The surface that this binder covers is mostly helical and has two characters: a greasy patch of isoleucines with an alanine among them, and a rim carrying several acidic side chains and a lysine. It belongs to the target, a TetR-type helix-turn-helix domain protein from Lebetimonas. The binder is a nanobody, numbered here sequentially along its chain. Every structure here is computed, and so is every verdict of tighter or weaker binding, which rests on scoring the predicted interfaces; nothing was measured.

Target sequence: MKQKIIKTALKHFAIEGYKNTSLEKIAKELNITKPALYYHFKNKNDLYNAIFINYFISLEFKISGNIFKDLENYIDSLHAFFTKEPLLSKLLSKEISCEFRNLNEEAVSIITKMIQTLNKILKKTNINPFFIQNMIISSFTTYLNTMEIRKKITSLITCCKISSEFNLKEELMLTITNYIKAKQ

Starting nanobody: QVQLVESGGGVVQPGRSLRLSCAASGSTSKIFLMGWYRQAPGKQRELVASIYIRAGITNYADSVKGRFTISRDNSKNTMYLQMNSLKPEDTAVYYCYAETATRDSGGFYIRDEYWGQGTQVTVSS

Here is the predicted structure of the unmutated complex.
Amino acid sequence: MKQKIIKTALKHFAIEGYKNTSLEKIAKELNITKPALYYHFKNKNDLYNAIFINYFISLEFKISGNIFKDLENYIDSLHAFFTKEPLLSKLLSKEISCEFRNLNEEAVSIITKMIQTLNKILKKTNINPFFIQNMIISSFTTYLNTMEIRKKITSLITCCKISSEFNLKEELMLTITNYIKAKQ
Amino acid sequence: QVQLVESGGGVVQPGRSLRLSCAASGSTSKIFLMGWYRQAPGKQRELVASIYIRAGITNYADSVKGRFTISRDNSKNTMYLQMNSLKPEDTAVYYCYAETATRDSGGFYIRDEYWGQGTQVTVSS
Repeated sequence: MKQKIIKTALKHFAIEGYKNTSLEKIAKELNITKPALYYHFKNKNDLYNAIFINYFISLEFKISGNIFKDLENYIDSLHAFFTKEPLLSKLLSKEISCEFRNLNEEAVSIITKMIQTLNKILKKTNINPFFIQNMIISSFTTYLNTMEIRKKITSLITCCKISSEFNLKEELMLTITNYIKAKQ
Repeated sequence: QVQLVESGGGVVQPGRSLRLSCAASGSTSKIFLMGWYRQAPGKQRELVASIYIRAGITNYADSVKGRFTISRDNSKNTMYLQMNSLKPEDTAVYYCYAETATRDSGGFYIRDEYWGQGTQVTVSS
């Protein structure tokens, strides 16, 4: 039951946002009572944060000591993660816009694994890991969050061939690799 | 400051069970994550199991999934690792682990890691 509540809640929070999400709606969709939902989660904020823990706990990064291999593994892991559940891209984008205001210490701990990993990968460079994280995260969330908009735009353009799809992983890896080489 | 004390290690035959305990004392209200790591001779320390205290969500290494169970007694600030169907490759020093978080004046979390002294688990005939 706890897992079903988390999965249903992800949909509501990702689509409607934190403020507009109702625990009553979530309980109704699951055909359970409000007390049954509160048995698992004390309040809206606890359920919201449990979503981040539940999904991001599986996100793992291997570090070999080779910068370019480690960056490729980092990008691959994030791509697989967000592709498996695109609603997480919407959820993360909304929470970033709120400067993580709704996150407790547990969710912050698990989210910061992404920047901590980049800091380890880039340790011997003069590159700020936040810059690389911004490039990667913004690219994935924008790409995944604009799929339908890109299709609509492409259908309106008749003068030239523009694809609504591209290999984001390859473009990111090429761009970041060239950036790192240029900064050496 | 957090202090962690493990108990329950020992020598057992393959296929048997052990239960490890970790008692936490000190500033335990700031603990948000607890878990078990193990280190076999000549190998790096690896995560075995962890639990997020508020969310109640657990995580297990693939090598122990289905055989080991992490649990916690909130009233006693004690964490347990039930280890069933033990194998020779489970032989290691097992360490209790905890993370704390405190919020600084700017609203950012400062995190600290705490480790127990370790308890030996040996699985052999």

In the starting model, the binder's first loop places F32 against target residues E105, E106 and S109. The second loop does much of the work: Y52 covers I53, I57, E106 and I110, R54 forms salt bridges with D46 and E105, and I57 sits among A50, I53 and N54. In the third loop, Y109 lies on N104, E105 and V108, while R111 hydrogen-bonds around S109. Each step below tested a pair of swaps on the best design so far.

The first step tried R54F + R111G. What this variant was predicted to do to binding, relative to the best design so far, was reduce it greatly, so the start was kept. The binder's R54 had paired with the target's acidic D46 and E105, and R111 had bonded to S109 and T112. Phenylalanine has no charge to offer those acids and glycine has no side chain at all, which probably explains why the model found no dependable arrangement.

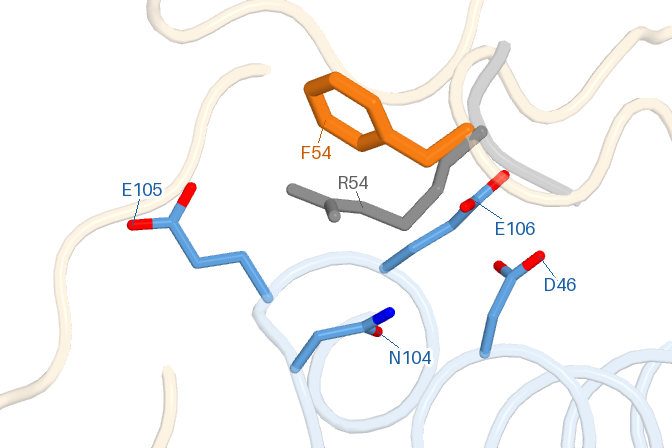
The R54F swap in the binder, with the old side chain in gray, the new one in orange and target residues D46, N104, E105 and E106 in blue. Throughout, dashed lines are the polar contacts of just the one model drawn; the discussion ignores those that don't recur across predictions.

Next came F32Y + Y52V. One would expect this variant, compared with the best design so far, to bind the target more weakly, and it was set aside. The binder's F32 had rested on E105, E106 and S109, and Y52 on the isoleucine patch. Valine is much smaller than tyrosine and probably covers less of that patch, though the pair cannot show which swap did the harm. No trustworthy contacts were predicted for either new residue.

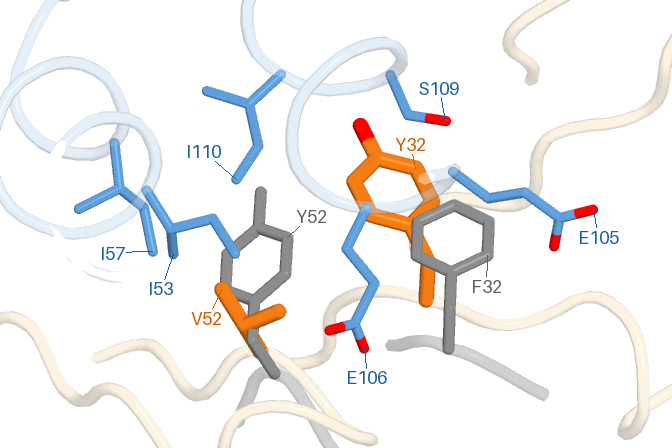
The Y52V and F32Y swaps beside target residues I53, I57, E105, E106, S109 and I110.

The third step was Y52L + G56L. The sequence containing both was predicted to bind the target far more loosely, and the best design stayed as it was. Leucine is greasy enough for I53, I57 and I110 but lacks tyrosine's broad ring, a likely part of the loss. The binder's G56 had only grazed the target's K2, and leucine brings no charge to engage that lysine. The model settled on no clear placement.

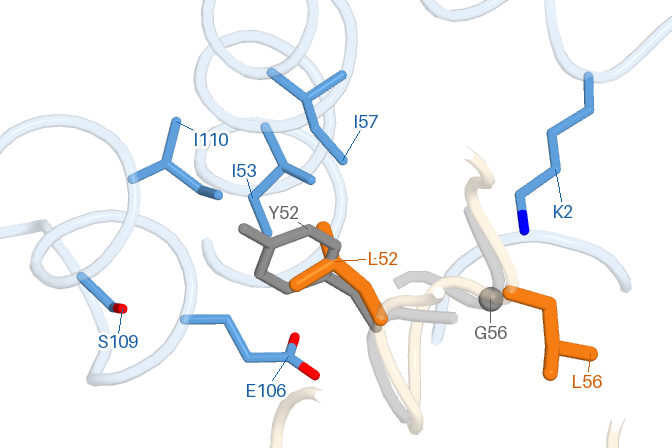
The Y52L and G56L swaps beside target residues K2, I53, I57, E106, S109 and I110.

Y52L returned in the following step, now as Y52L + A101G. It was this pair that was being evaluated, and the resulting binder was predicted to be a much looser binder of the target than the best design so far, which was retained. The binder's small A101 had touched E105, and glycine removes even that methyl group. The loss of the ring at 52 is again a plausible contributor, but the interface was too uncertain to apportion blame.

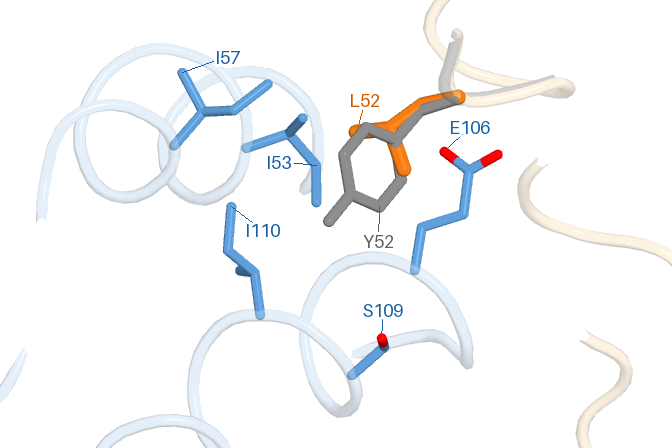
The Y52L swap laid onto the earlier design's pose, with target residues I53, I57, E106, S109 and I110.

Then I57W + Y109R was tried. Per the model, this pair probably impairs recognition of the target, and severely; it was not carried forward. The binder's I57 had nestled against A50, I53 and N54, where tryptophan is far bulkier. Y109 had lain on N104, E105 and V108, and arginine replaces its ring with a charged chain. Either change could be at fault, since the predicted complex lost its definition.

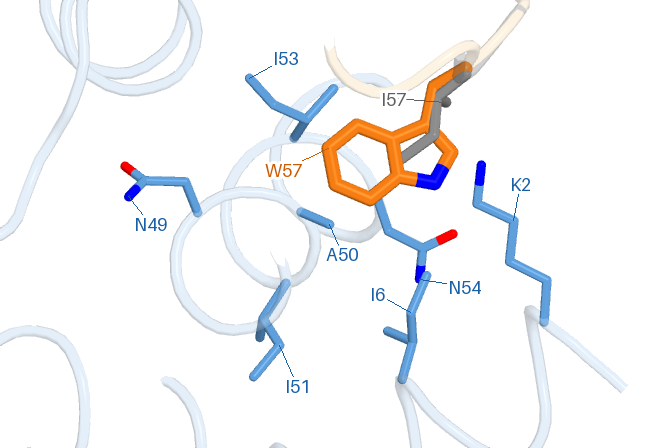
The I57W swap laid onto the earlier design's pose, with target residues K2, I6, N49, A50, I51, I53 and N54.

A55N + Y109Q followed. What this variant was predicted to do to binding, relative to the best design so far, was again to reduce it greatly, and the start remained in place. The binder's A55 had packed on A50 and I53 while its backbone hydrogen-bonded to K2 and E106. Asparagine is larger and more polar, a probable mismatch with a greasy spot, and glutamine at 109 gives up an aromatic ring. No reliable contacts replaced the old ones.

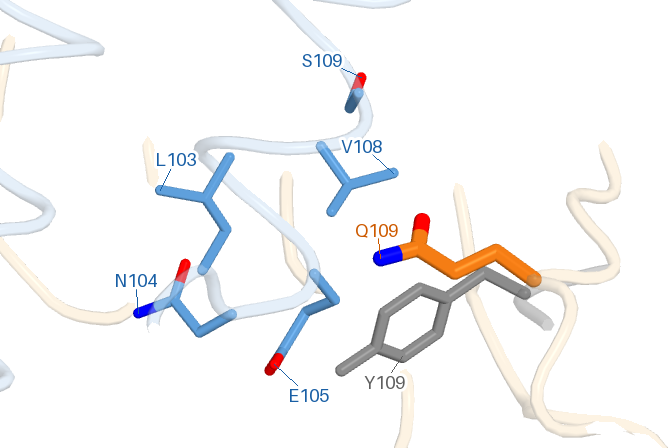
The Y109Q swap laid onto the earlier design's pose, with target residues L103, N104, E105, V108 and S109.

The next pair was F32I + Y52I. One would expect this variant, compared with the best design so far, to bind the target much more weakly, so it was dropped. Both rings were lost at once: the one over E105, E106 and S109, and the one over the isoleucine patch. Isoleucine is greasy but smaller and not aromatic, so it probably covers less surface. The model could not place the binder with assurance.

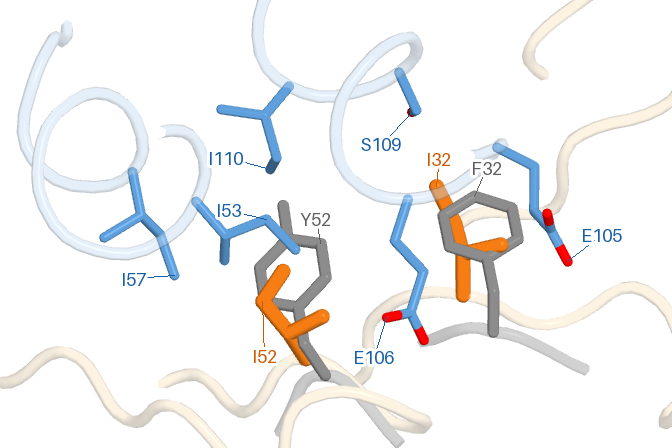
The Y52I and F32I swaps beside target residues I53, I57, E105, E106, S109 and I110.

Y52H + Y109H was the step after. The sequence containing both was predicted to bind the target far more loosely, and the best design was unchanged. Histidine keeps a ring, but a smaller and more polar one, which probably suits I53, I57 and I110 poorly at position 52 and V108 poorly at 109. The predicted interface was too unsettled to separate the two effects.

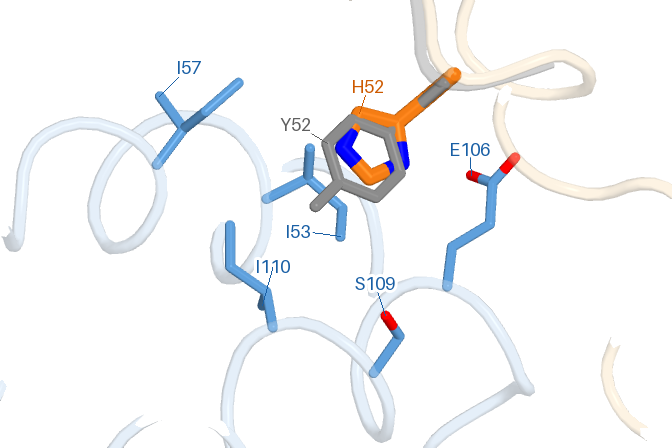
The Y52H swap laid onto the earlier design's pose, with target residues I53, I57, E106, S109 and I110.

G56D + R103K came next. It was this pair that was being evaluated, and the resulting binder was predicted to be a tighter binder of the target than the best design so far, so both swaps were carried forward. Aspartate puts a negative charge near the target's positive K2, a likely source of the gain, although the contact was still slight in this model. Position 103 keeps its positive charge and had no lasting contact before or after.

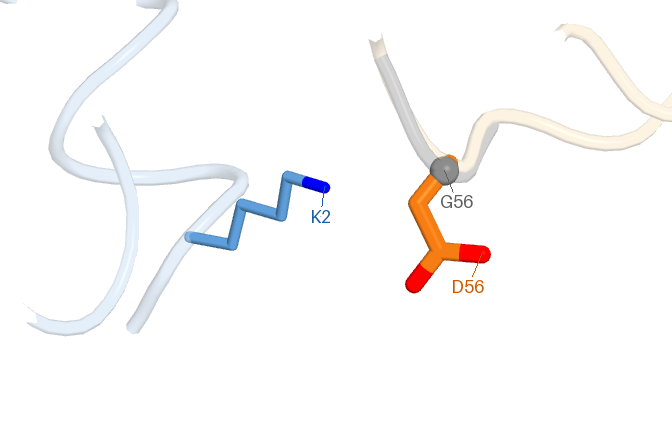
The G56D swap beside target residue K2.

On that new background, N59F + Y109F was tested. Per the model, this pair probably leaves recognition of the target intact, so it was not adopted. The binder's residue 59 still rested on the target's I57, and residue 109 still covered N104, E105 and V108. Phenylalanine differs from tyrosine only by the missing hydroxyl, which suggests that the ring matters more than that group at 109.

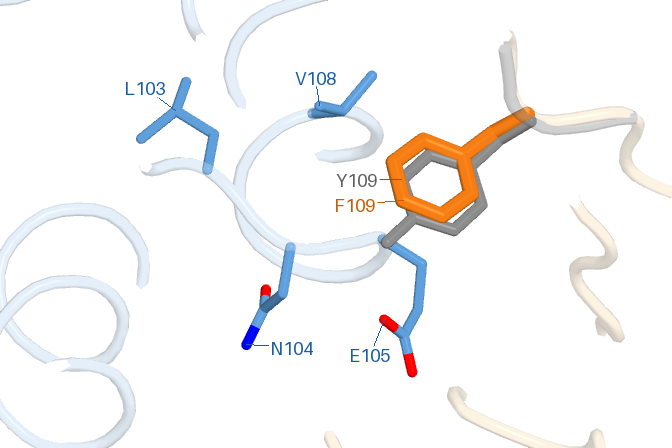
The Y109F swap beside target residues L103, N104, E105 and V108.

F32L + D56T followed. What this variant was predicted to do to binding, relative to the best design so far, was essentially nothing, and it was not kept. Yet the binder sat differently: L32 now touched the target's E170 instead of E105, E106 and S109, and T56 had no lasting contact. Since the whole pose changed, the result says little about either swap at the original site.

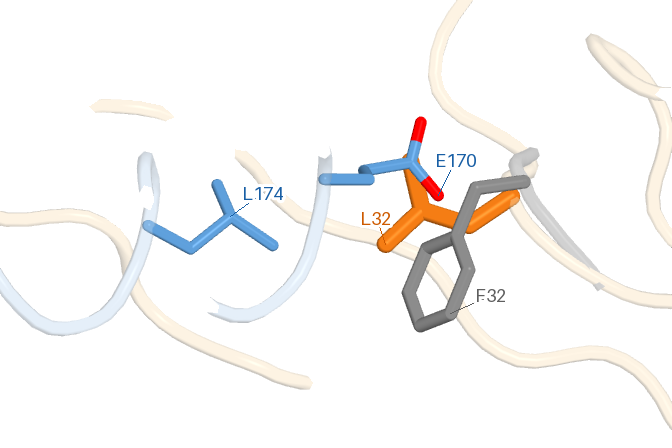
The F32L swap, with the old binder laid onto the new pose, beside target residues E170 and L174.

Next was I57M + Y109V. One would expect this variant, compared with the best design so far, to bind the target much more weakly, and it was rejected. Methionine is greasy like isoleucine but longer and unbranched, so it may fill the space by A50, I53 and N54 less well. Valine at 109 is small and has no ring. With no firm pose, their shares of the loss stay unknown.

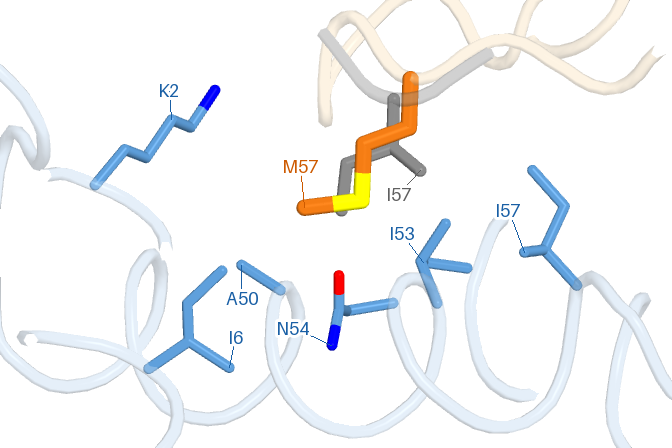
The I57M swap beside target residues K2, I6, A50, I53, N54 and I57.

Then came Y109F + R111Y. The sequence containing both was predicted to bind the target more tightly, and both swaps were carried forward. F109 kept the contacts with N104, E105 and V108. R111 had bonded to and packed on S109; Y111 hydrogen-bonded to the backbone of E105 and S109 and also packed on V108, where an aromatic ring probably helps. D56 now formed a salt bridge with K2 as well. The gain belongs to the pair, though the new contacts point towards 111.

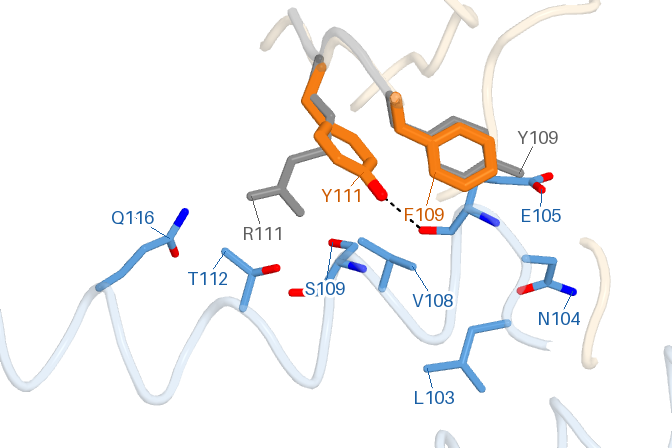
The Y109F and R111Y swaps beside target residues L103, N104, E105, V108, S109, T112 and Q116.

I53L + N59F was the following step. It was this pair that was being evaluated, and the resulting binder was predicted to be a much looser binder of the target than the best design so far, which stood. The binder's I53 had hydrogen-bonded to E106 through its backbone; L53 had no lasting contact, and F59 moved to F68 and T177 in a different pose. The contacts show the shift but not why these mild swaps would cause it.

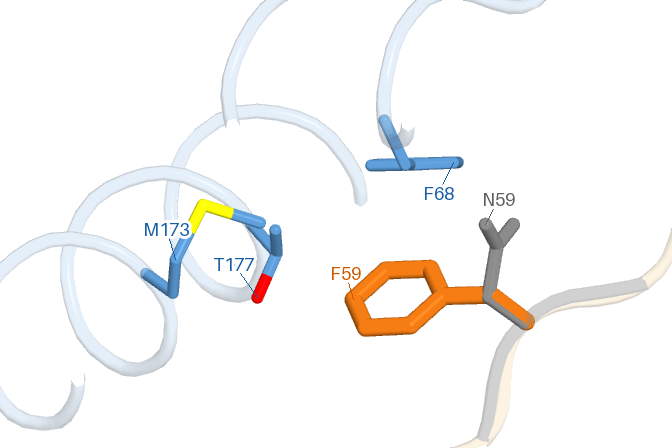
The N59F swap, with the old binder laid onto the new pose, beside target residues F68, M173 and T177.

The last step was E99Q + F108G. Per the model, this pair probably enhances recognition of the target, and it was carried forward. The contacts do not explain the gain: residue 99 brushed S109 before and after, and 108 had no lasting contact either way. Removing a negative charge near the target's acidic E105 and E106 may have helped, but that is only an inference.

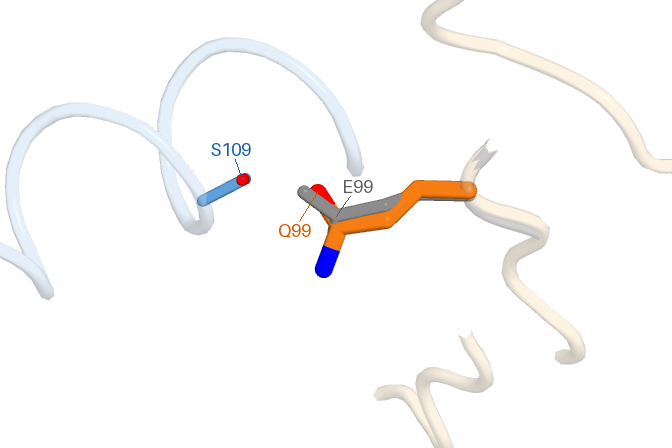
The E99Q swap beside target residue S109.

The best design overall therefore carries G56D, E99Q, R103K, F108G, Y109F and R111Y, and it is predicted to bind far more tightly than the start.

Final nanobody: QVQLVESGGGVVQPGRSLRLSCAASGSTSKIFLMGWYRQAPGKQRELVASIYIRADITNYADSVKGRFTISRDNSKNTMYLQMNSLKPEDTAVYYCYAQTATKDSGGGFIYDEYWGQGTQVTVSS

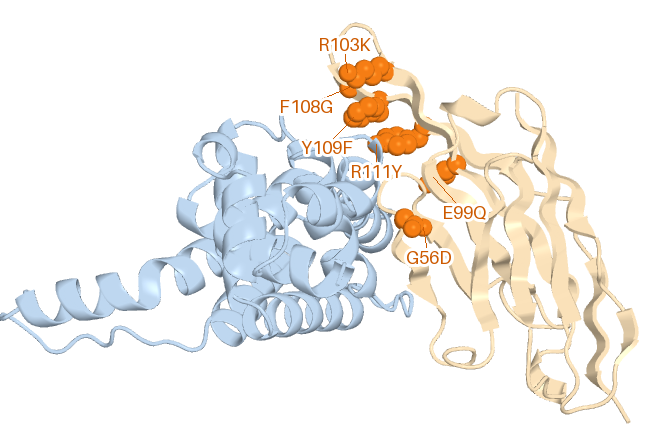
The whole final complex, with the target in pale blue, the binder in pale orange and the side chains that differ from the start as orange spheres.

For this target, the predictions favor a large aromatic residue at binder position 52, over I53, I57 and I110: valine, leucine, isoleucine and histidine all came with losses, though always alongside another swap. They favor isoleucine at 57, where tryptophan and methionine fared badly in pairs, and a small residue at 55. An arginine at 54 suits the acidic D46 and E105, and an acid at 56 suits K2. At 109 a phenylalanine or tyrosine ring appears to serve, while arginine, glutamine, histidine and valine appeared only in losing pairs. At 111, tyrosine looks better than arginine, and glycine is best avoided. Phenylalanine at 32 is the safe choice, since its replacements were never tested alone. Isoleucine at 53 is worth keeping too, although the evidence there is a single pair. The broad lesson is to match greasy rings to the isoleucine patch and opposite charges to the rim, and to be wary of shrinking the one or removing the other.